An arginine on one of the target's helices stands out at this site, forming a salt bridge with a framework glutamate of the binder. The target is the bacterial very short patch repair endonuclease, and the binder is a nanobody. Every statement about binding rests on predicted structures, and nothing has been measured.

Target: MADIISPEQRSALMSRIRGKNTKPEQLVRRGLFSKGFRFRLHDTKLSGKPDLVFPKYRTVLFVNGCFWHGHNCILFRMPSTNRAFWETKIKRNRENDASNIALLAAEGWKVITLWECAIRGKDDQDVSTVLDLLAELIRENSTEKVMSIAGQQRGSK

Starting nanobody: QVQLQESGGGLVQPGGSLRLSCTASESDFNINIMGWYRQISGKERELVARIRLESGDTDYSDSVKGRFTITRDNTKNTVYLQMNSLKRGDTAVYYCNAIRYFTGYGLEIWGQGTQVTVSS

Predicted complex (target, then binder):
Amino acid sequence: MADIISPEQRSALMSRIRGKNTKPEQLVRRGLFSKGFRFRLHDTKLSGKPDLVFPKYRTVLFVNGCFWHGHNCILFRMPSTNRAFWETKIKRNRENDASNIALLAAEGWKVITLWECAIRGKDDQDVSTVLDLLAELIRENSTEKVMSIAGQQRGSK
Amino acid sequence: QVQLQESGGGLVQPGGSLRLSCTASESDFNINIMGWYRQISGKERELVARIRLESGDTDYSDSVKGRFTITRDNTKNTVYLQMNSLKRGDTAVYYCNAIRYFTGYGLEIWGQGTQVTVSS
């Protein structure tokens, strides 16, 4: 997709939203806010307390850490110590994620998951591209879709 | 934008066959991989089969190798899952999945799911 803003404008946007040690969810919030989105945070009335809720677009966004949610990617490694505990914990988290997504979709929400690996360790151009895609997906006139955005997956060829 | 439309689920006896289909709409969206995952009640969603649309290369889970076959019809943006020799353990909700790769990331889209029940 061709970029409708100049490289200089993109660089200025990224400098406004990316600070030292900015966590992925803060980067996403700042980026989407800069694009004109308004949203609620962690709505407790919705399954899974999605990180961002966009009522105008009937859309929820989860910004998931790859370790905590057991995402099969380069950012995830099962710990060698206390392995049984972590296997059980991560399995439960994945089961809860699946259940929450299913409930949200059944209630008519569009559900987007952004995996940490899509933005962590990426340069400003790549992050800006992901934010543009997120904005496009949120604005789509579609319902009950379940989608995710991930970085390069383990075993990807 | 891509929407996935699934069909073909239902009730079948052990040893029987079913054919699932999944069509991707909005053909201006270049899809790299399509496939099927399933969720057996009480378990995590697991890969069943997937196919790279350009090359035709396939992957199958060990549990379905030799019984299930994924095929494509690129002219209809459709993939099919032929499920033969069905077992009670194949009972699950089957979800169509599509992936488009970009430089550095991938977009993954899921269908709503279709129930397959293997019971006498």

Numbering runs sequentially along each chain, without an antibody scheme. At the start, the binder's CDR3 and the adjoining Trp110 pair backbones with a target strand spanning Val146 to Gly151. Each mutant is built on and compared with the template, the best design so far.

What does L107W do in the binder's CDR3? This mutant is predicted to bind far more weakly. Leu107 only grazes the target's Leu137, Met147, Ser148 and Ile149, but with tryptophan no reliable pose emerges. The large indole may not fit between helix and strand.

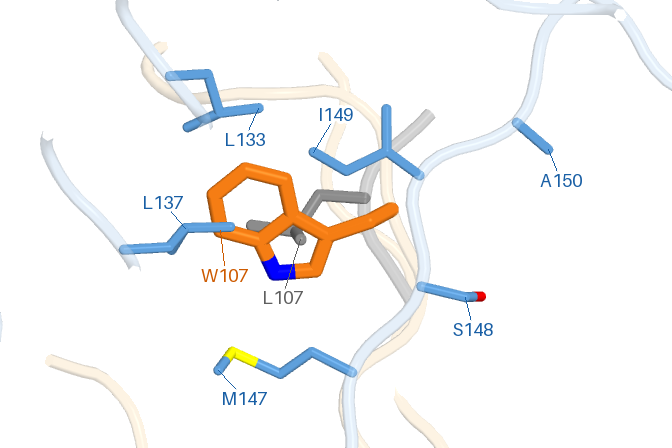
L107W overlaid on the template's pose near target Leu137 and Ile149, with the old side chain gray, the new one orange and target residues blue. Dashes in these pictures mark polar contacts in a single prediction; the text counts only contacts that most of the models share.

How does the isomeric swap L107I fare? It is predicted to destabilize the complex severely, and the binder cannot be placed with confidence. Isoleucine matches leucine in size and hydrophobicity but branches nearer the backbone, so shape appears to matter here.

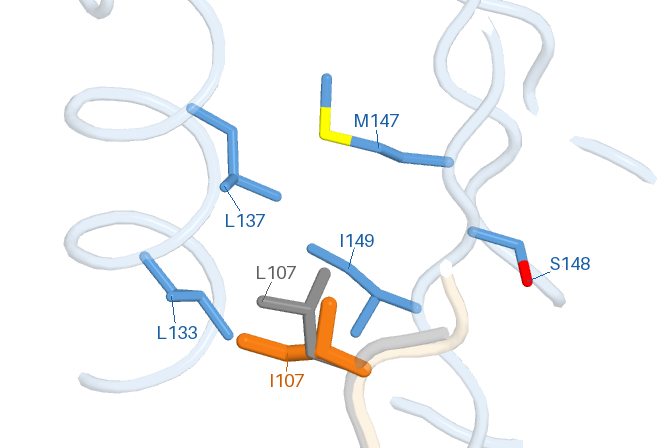
L107I beside target Leu133, Leu137 and Ile149.

What about E108I, one step along? The mutant is far inferior by the score, again without a dependable pose. The binder's Glu108 holds target Ser148 through both a backbone and a side-chain hydrogen bond, and isoleucine cannot supply the latter.

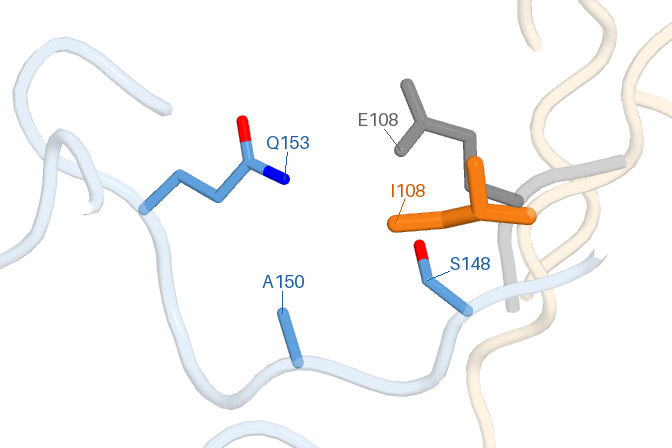
E108I overlaid on the template's pose near target Ser148 and Ala150.

What happens when G106E adds a side chain to CDR3? The mutant is predicted to bind more tightly and becomes the template. Glu106 keeps glycine's backbone hydrogen bond with target Ala150 and also packs against that residue. Replacing a flexible glycine may steady the strand pairing too.

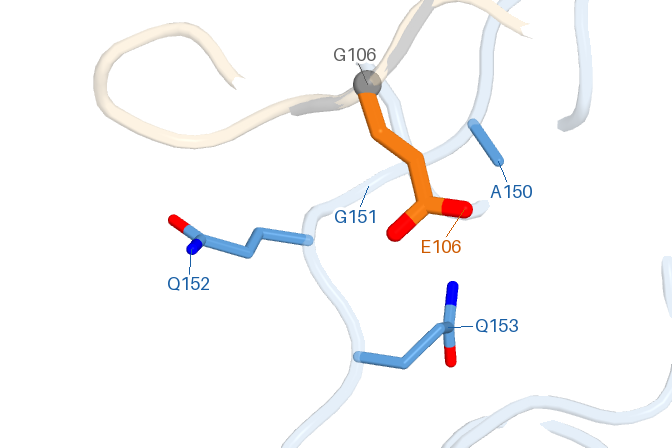
G106E with target Ala150, Gly151, Gln152 and Gln153.

How do E106W and I109L work together? Binding is predicted to be much weaker, with no trustworthy pose. In the template, the binder's Glu106 lies against target Ala150 and its Ile109 against target Met147. Either the bulky ring or the altered branching could disturb the pairing, and this mutant cannot separate them.

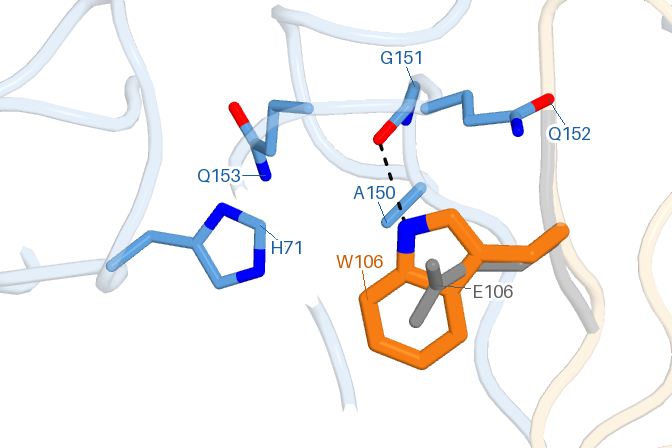
E106W near target His71, Ala150 and Gln152.

What comes of moving a hydroxyl within CDR3, through F102Y and Y105F? The pair is predicted to stabilize the complex and enters the template. The binder's Phe102 merely brushes target Gln152, whereas Tyr102 packs against target Leu133. Phe105 keeps tyrosine's contacts with target Thr129, Val130, Leu133 and Ile149, a largely nonpolar patch that plausibly suits a plain ring. The binder's Gln3 also comes to rest on target Lys145. Neither mutation can be credited alone.

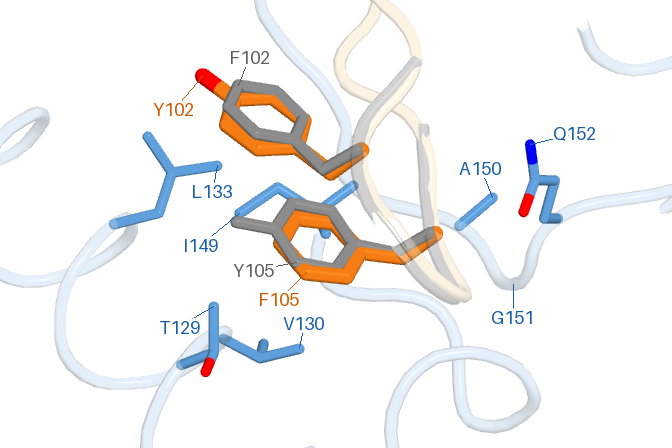
F102Y and Y105F with target Thr129, Val130, Leu133 and Ile149.

What is the effect of T103Q, between those rings? By the score, the mutant is inferior. The binder's Thr103 has no lasting target contact, and glutamine only skims target Thr129, but the loop seems to shift. Binder Phe105 leaves target Leu133 and picks up Ala118 and Asp126, while binder Gly104 loses its backbone hydrogen bond to target Lys122. New packing of binder Glu106 on target Gln152 apparently does not compensate.

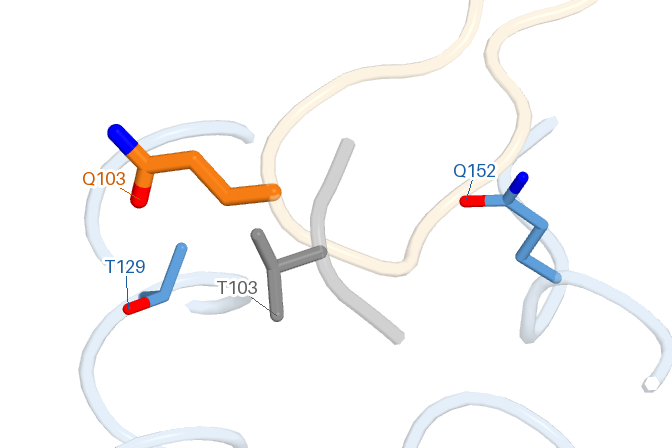
T103Q near target Thr129 and Gln152.

And F105P? A large loss of binding is predicted, and the pose becomes uncertain. Proline removes the ring that covers target Thr129, Val130, Leu133 and Ile149, and it also constrains the backbone. Both effects could contribute.

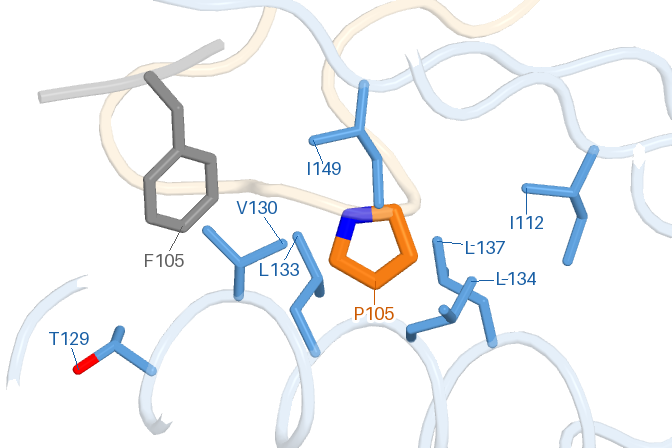
F105P overlaid on the template's pose near target Val130, Leu133 and Ile149.

What does reversing a charge with E106R do? Predicted binding is about the same, so the template stays. The binder's Arg106 keeps the backbone bond and packing with target Ala150, and adds packing on target Gln153 and a hydrogen bond to the backbone of target Gly151. Since either charge serves, a long, flexible polar side chain may be what counts.

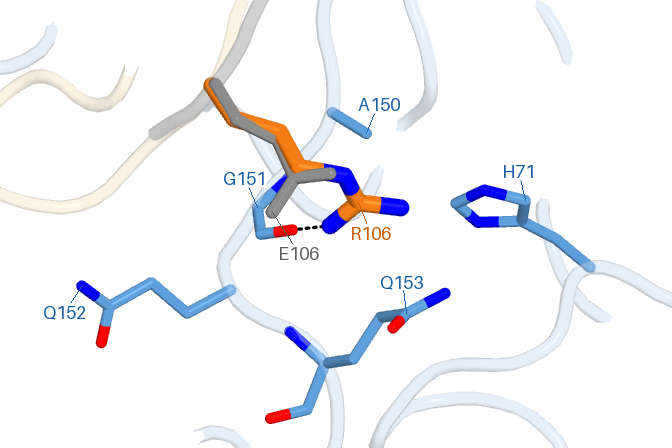
E106R with target Ala150, Gly151 and Gln153.

How does L107G, which removes a side chain, compare? It is predicted to destabilize the complex greatly, and no convincing pose is found. In the current template, the binder's Leu107 packs on target Leu137. Glycine gives up that nonpolar contact and probably loosens the loop.

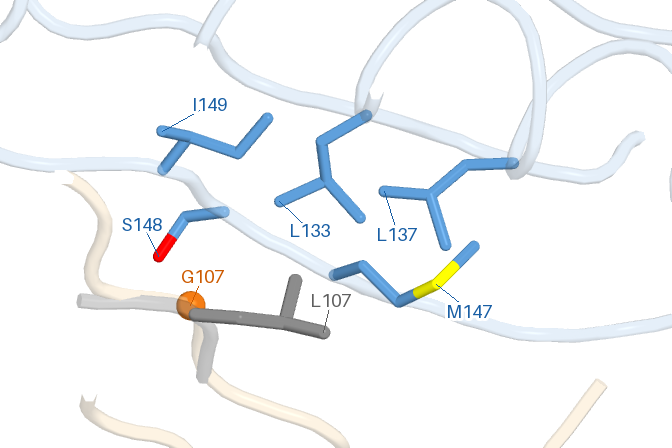
L107G overlaid on the template's pose near target Leu137 and Met147.

What follows from combining M34R in CDR1 with E108D in CDR3? This mutant is predicted to bind more weakly. Neither methionine nor arginine at binder position 34 touches the target steadily. The shorter Asp108 keeps the backbone pairing with target Ser148 but loses the side-chain hydrogen bond. The binder's Val2 and Gln3 also let go of target Lys145, while its Leu4, Glu54 and Glu106 gain contacts with target Glu144, Lys157 and Gln153, respectively. This mutant alone cannot assign the cost to either mutation.

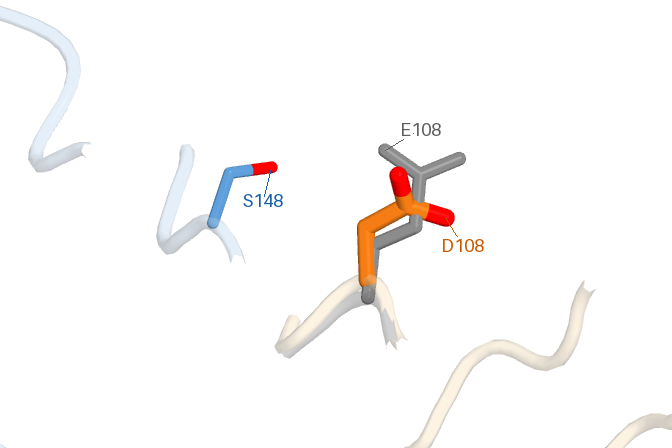
E108D beside target Ser148.

What if L107E places a charge in CDR3? The result is far inferior by the score, with no credible pose. A carboxylate is a poor partner for target Leu137, against which the binder's leucine packs. Together with tryptophan, isoleucine and glycine, this suggests a need for both nonpolar character and a particular shape.

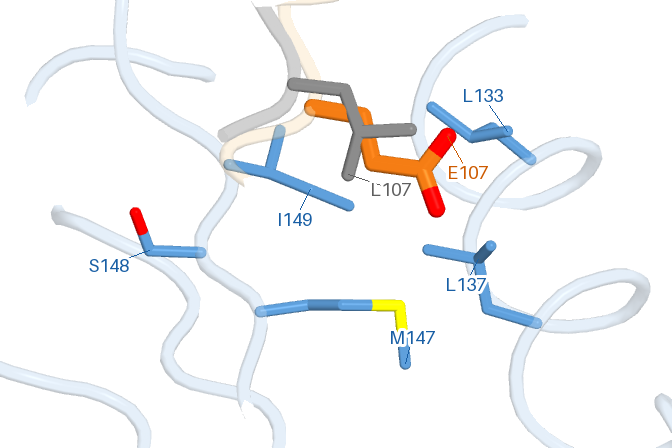
L107E overlaid on the template's pose near target Leu133, Leu137 and Ile149.

What does I31L bring to CDR1? Predicted binding is essentially unchanged, and the mutation is not kept. Neither side chain makes steady contact with the target, and added packing of binder Glu106 on target Gln153 brings no clear benefit.

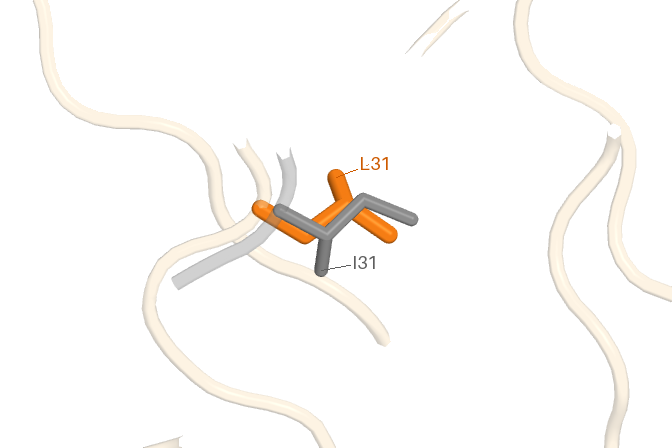
I31L, with no target residue near enough to be drawn.

How does M34R behave by itself? It is predicted to stabilize the complex and joins the template. Unlike methionine, the binder's Arg34 reaches target Ser156, though only just, which hardly explains the gain. The effect may be indirect: binder Glu106 now packs on target Gln153 and hydrogen-bonds to its backbone, and binder Glu44 regains packing on target Arg94, although binder Gln3 leaves target Lys145. The result also points to E108D as the liability in the earlier pair.

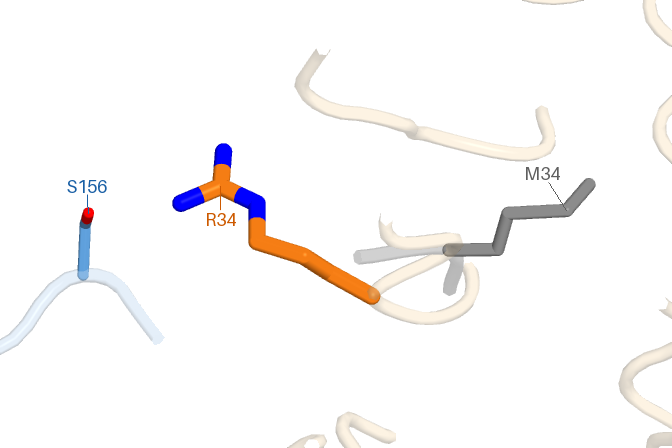
M34R near target Ser156.

What do E106D and L107I do side by side? The mutant is predicted to bind far more weakly. The binder's Asp106 keeps the backbone bond with target Ala150, but trades glutamate's contacts with target Gln153 and Ser156 for a hydrogen bond to target Gln152. Binder Ile107 packs on target Leu133 instead of Leu137. L107I already fares badly alone in the starting design, so aspartate's share is unclear.

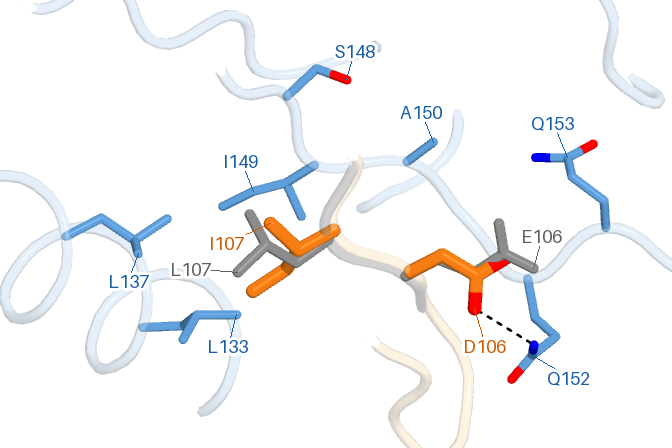
E106D and L107I with target Leu133, Leu137, Ala150 and Gln153.

The best design overall carries M34R, F102Y, Y105F and G106E. It is far superior to the start by the score, and its interface is predicted with confidence.

Final nanobody: QVQLQESGGGLVQPGGSLRLSCTASESDFNINIRGWYRQISGKERELVARIRLESGDTDYSDSVKGRFTITRDNTKNTVYLQMNSLKRGDTAVYYCNAIRYYTGFELEIWGQGTQVTVSS

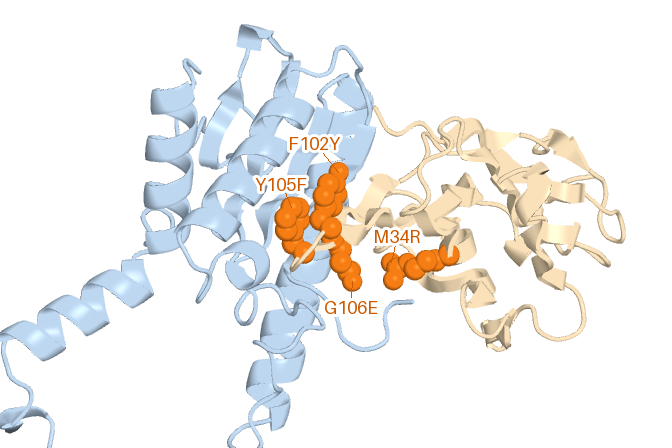
The final complex, with the target pale blue, the binder pale orange and side chains that differ from the start as orange spheres.

For this target, the predictions favor a binder that extends its strand, with binder positions 106, 108 and 110 pairing backbones with target Ala150, Ser148 and Val146. Position 106 suits a long polar side chain, glutamate or arginine, and position 108 a glutamate that reaches Ser148. Nonpolar packing completes the core: an aromatic ring at 105 on target Thr129, Val130, Leu133 and Ile149, leucine at 107 on target Leu137, and isoleucine at 109 on target Met147. Around it, the best design has Tyr102 on target Leu133, Arg34 near the target's tail, and Glu44 salt-bridged to target Arg94. The predictions argue against proline at 105, glutamine at 103, a shorter or nonpolar side chain at 108, and every tested replacement for Leu107.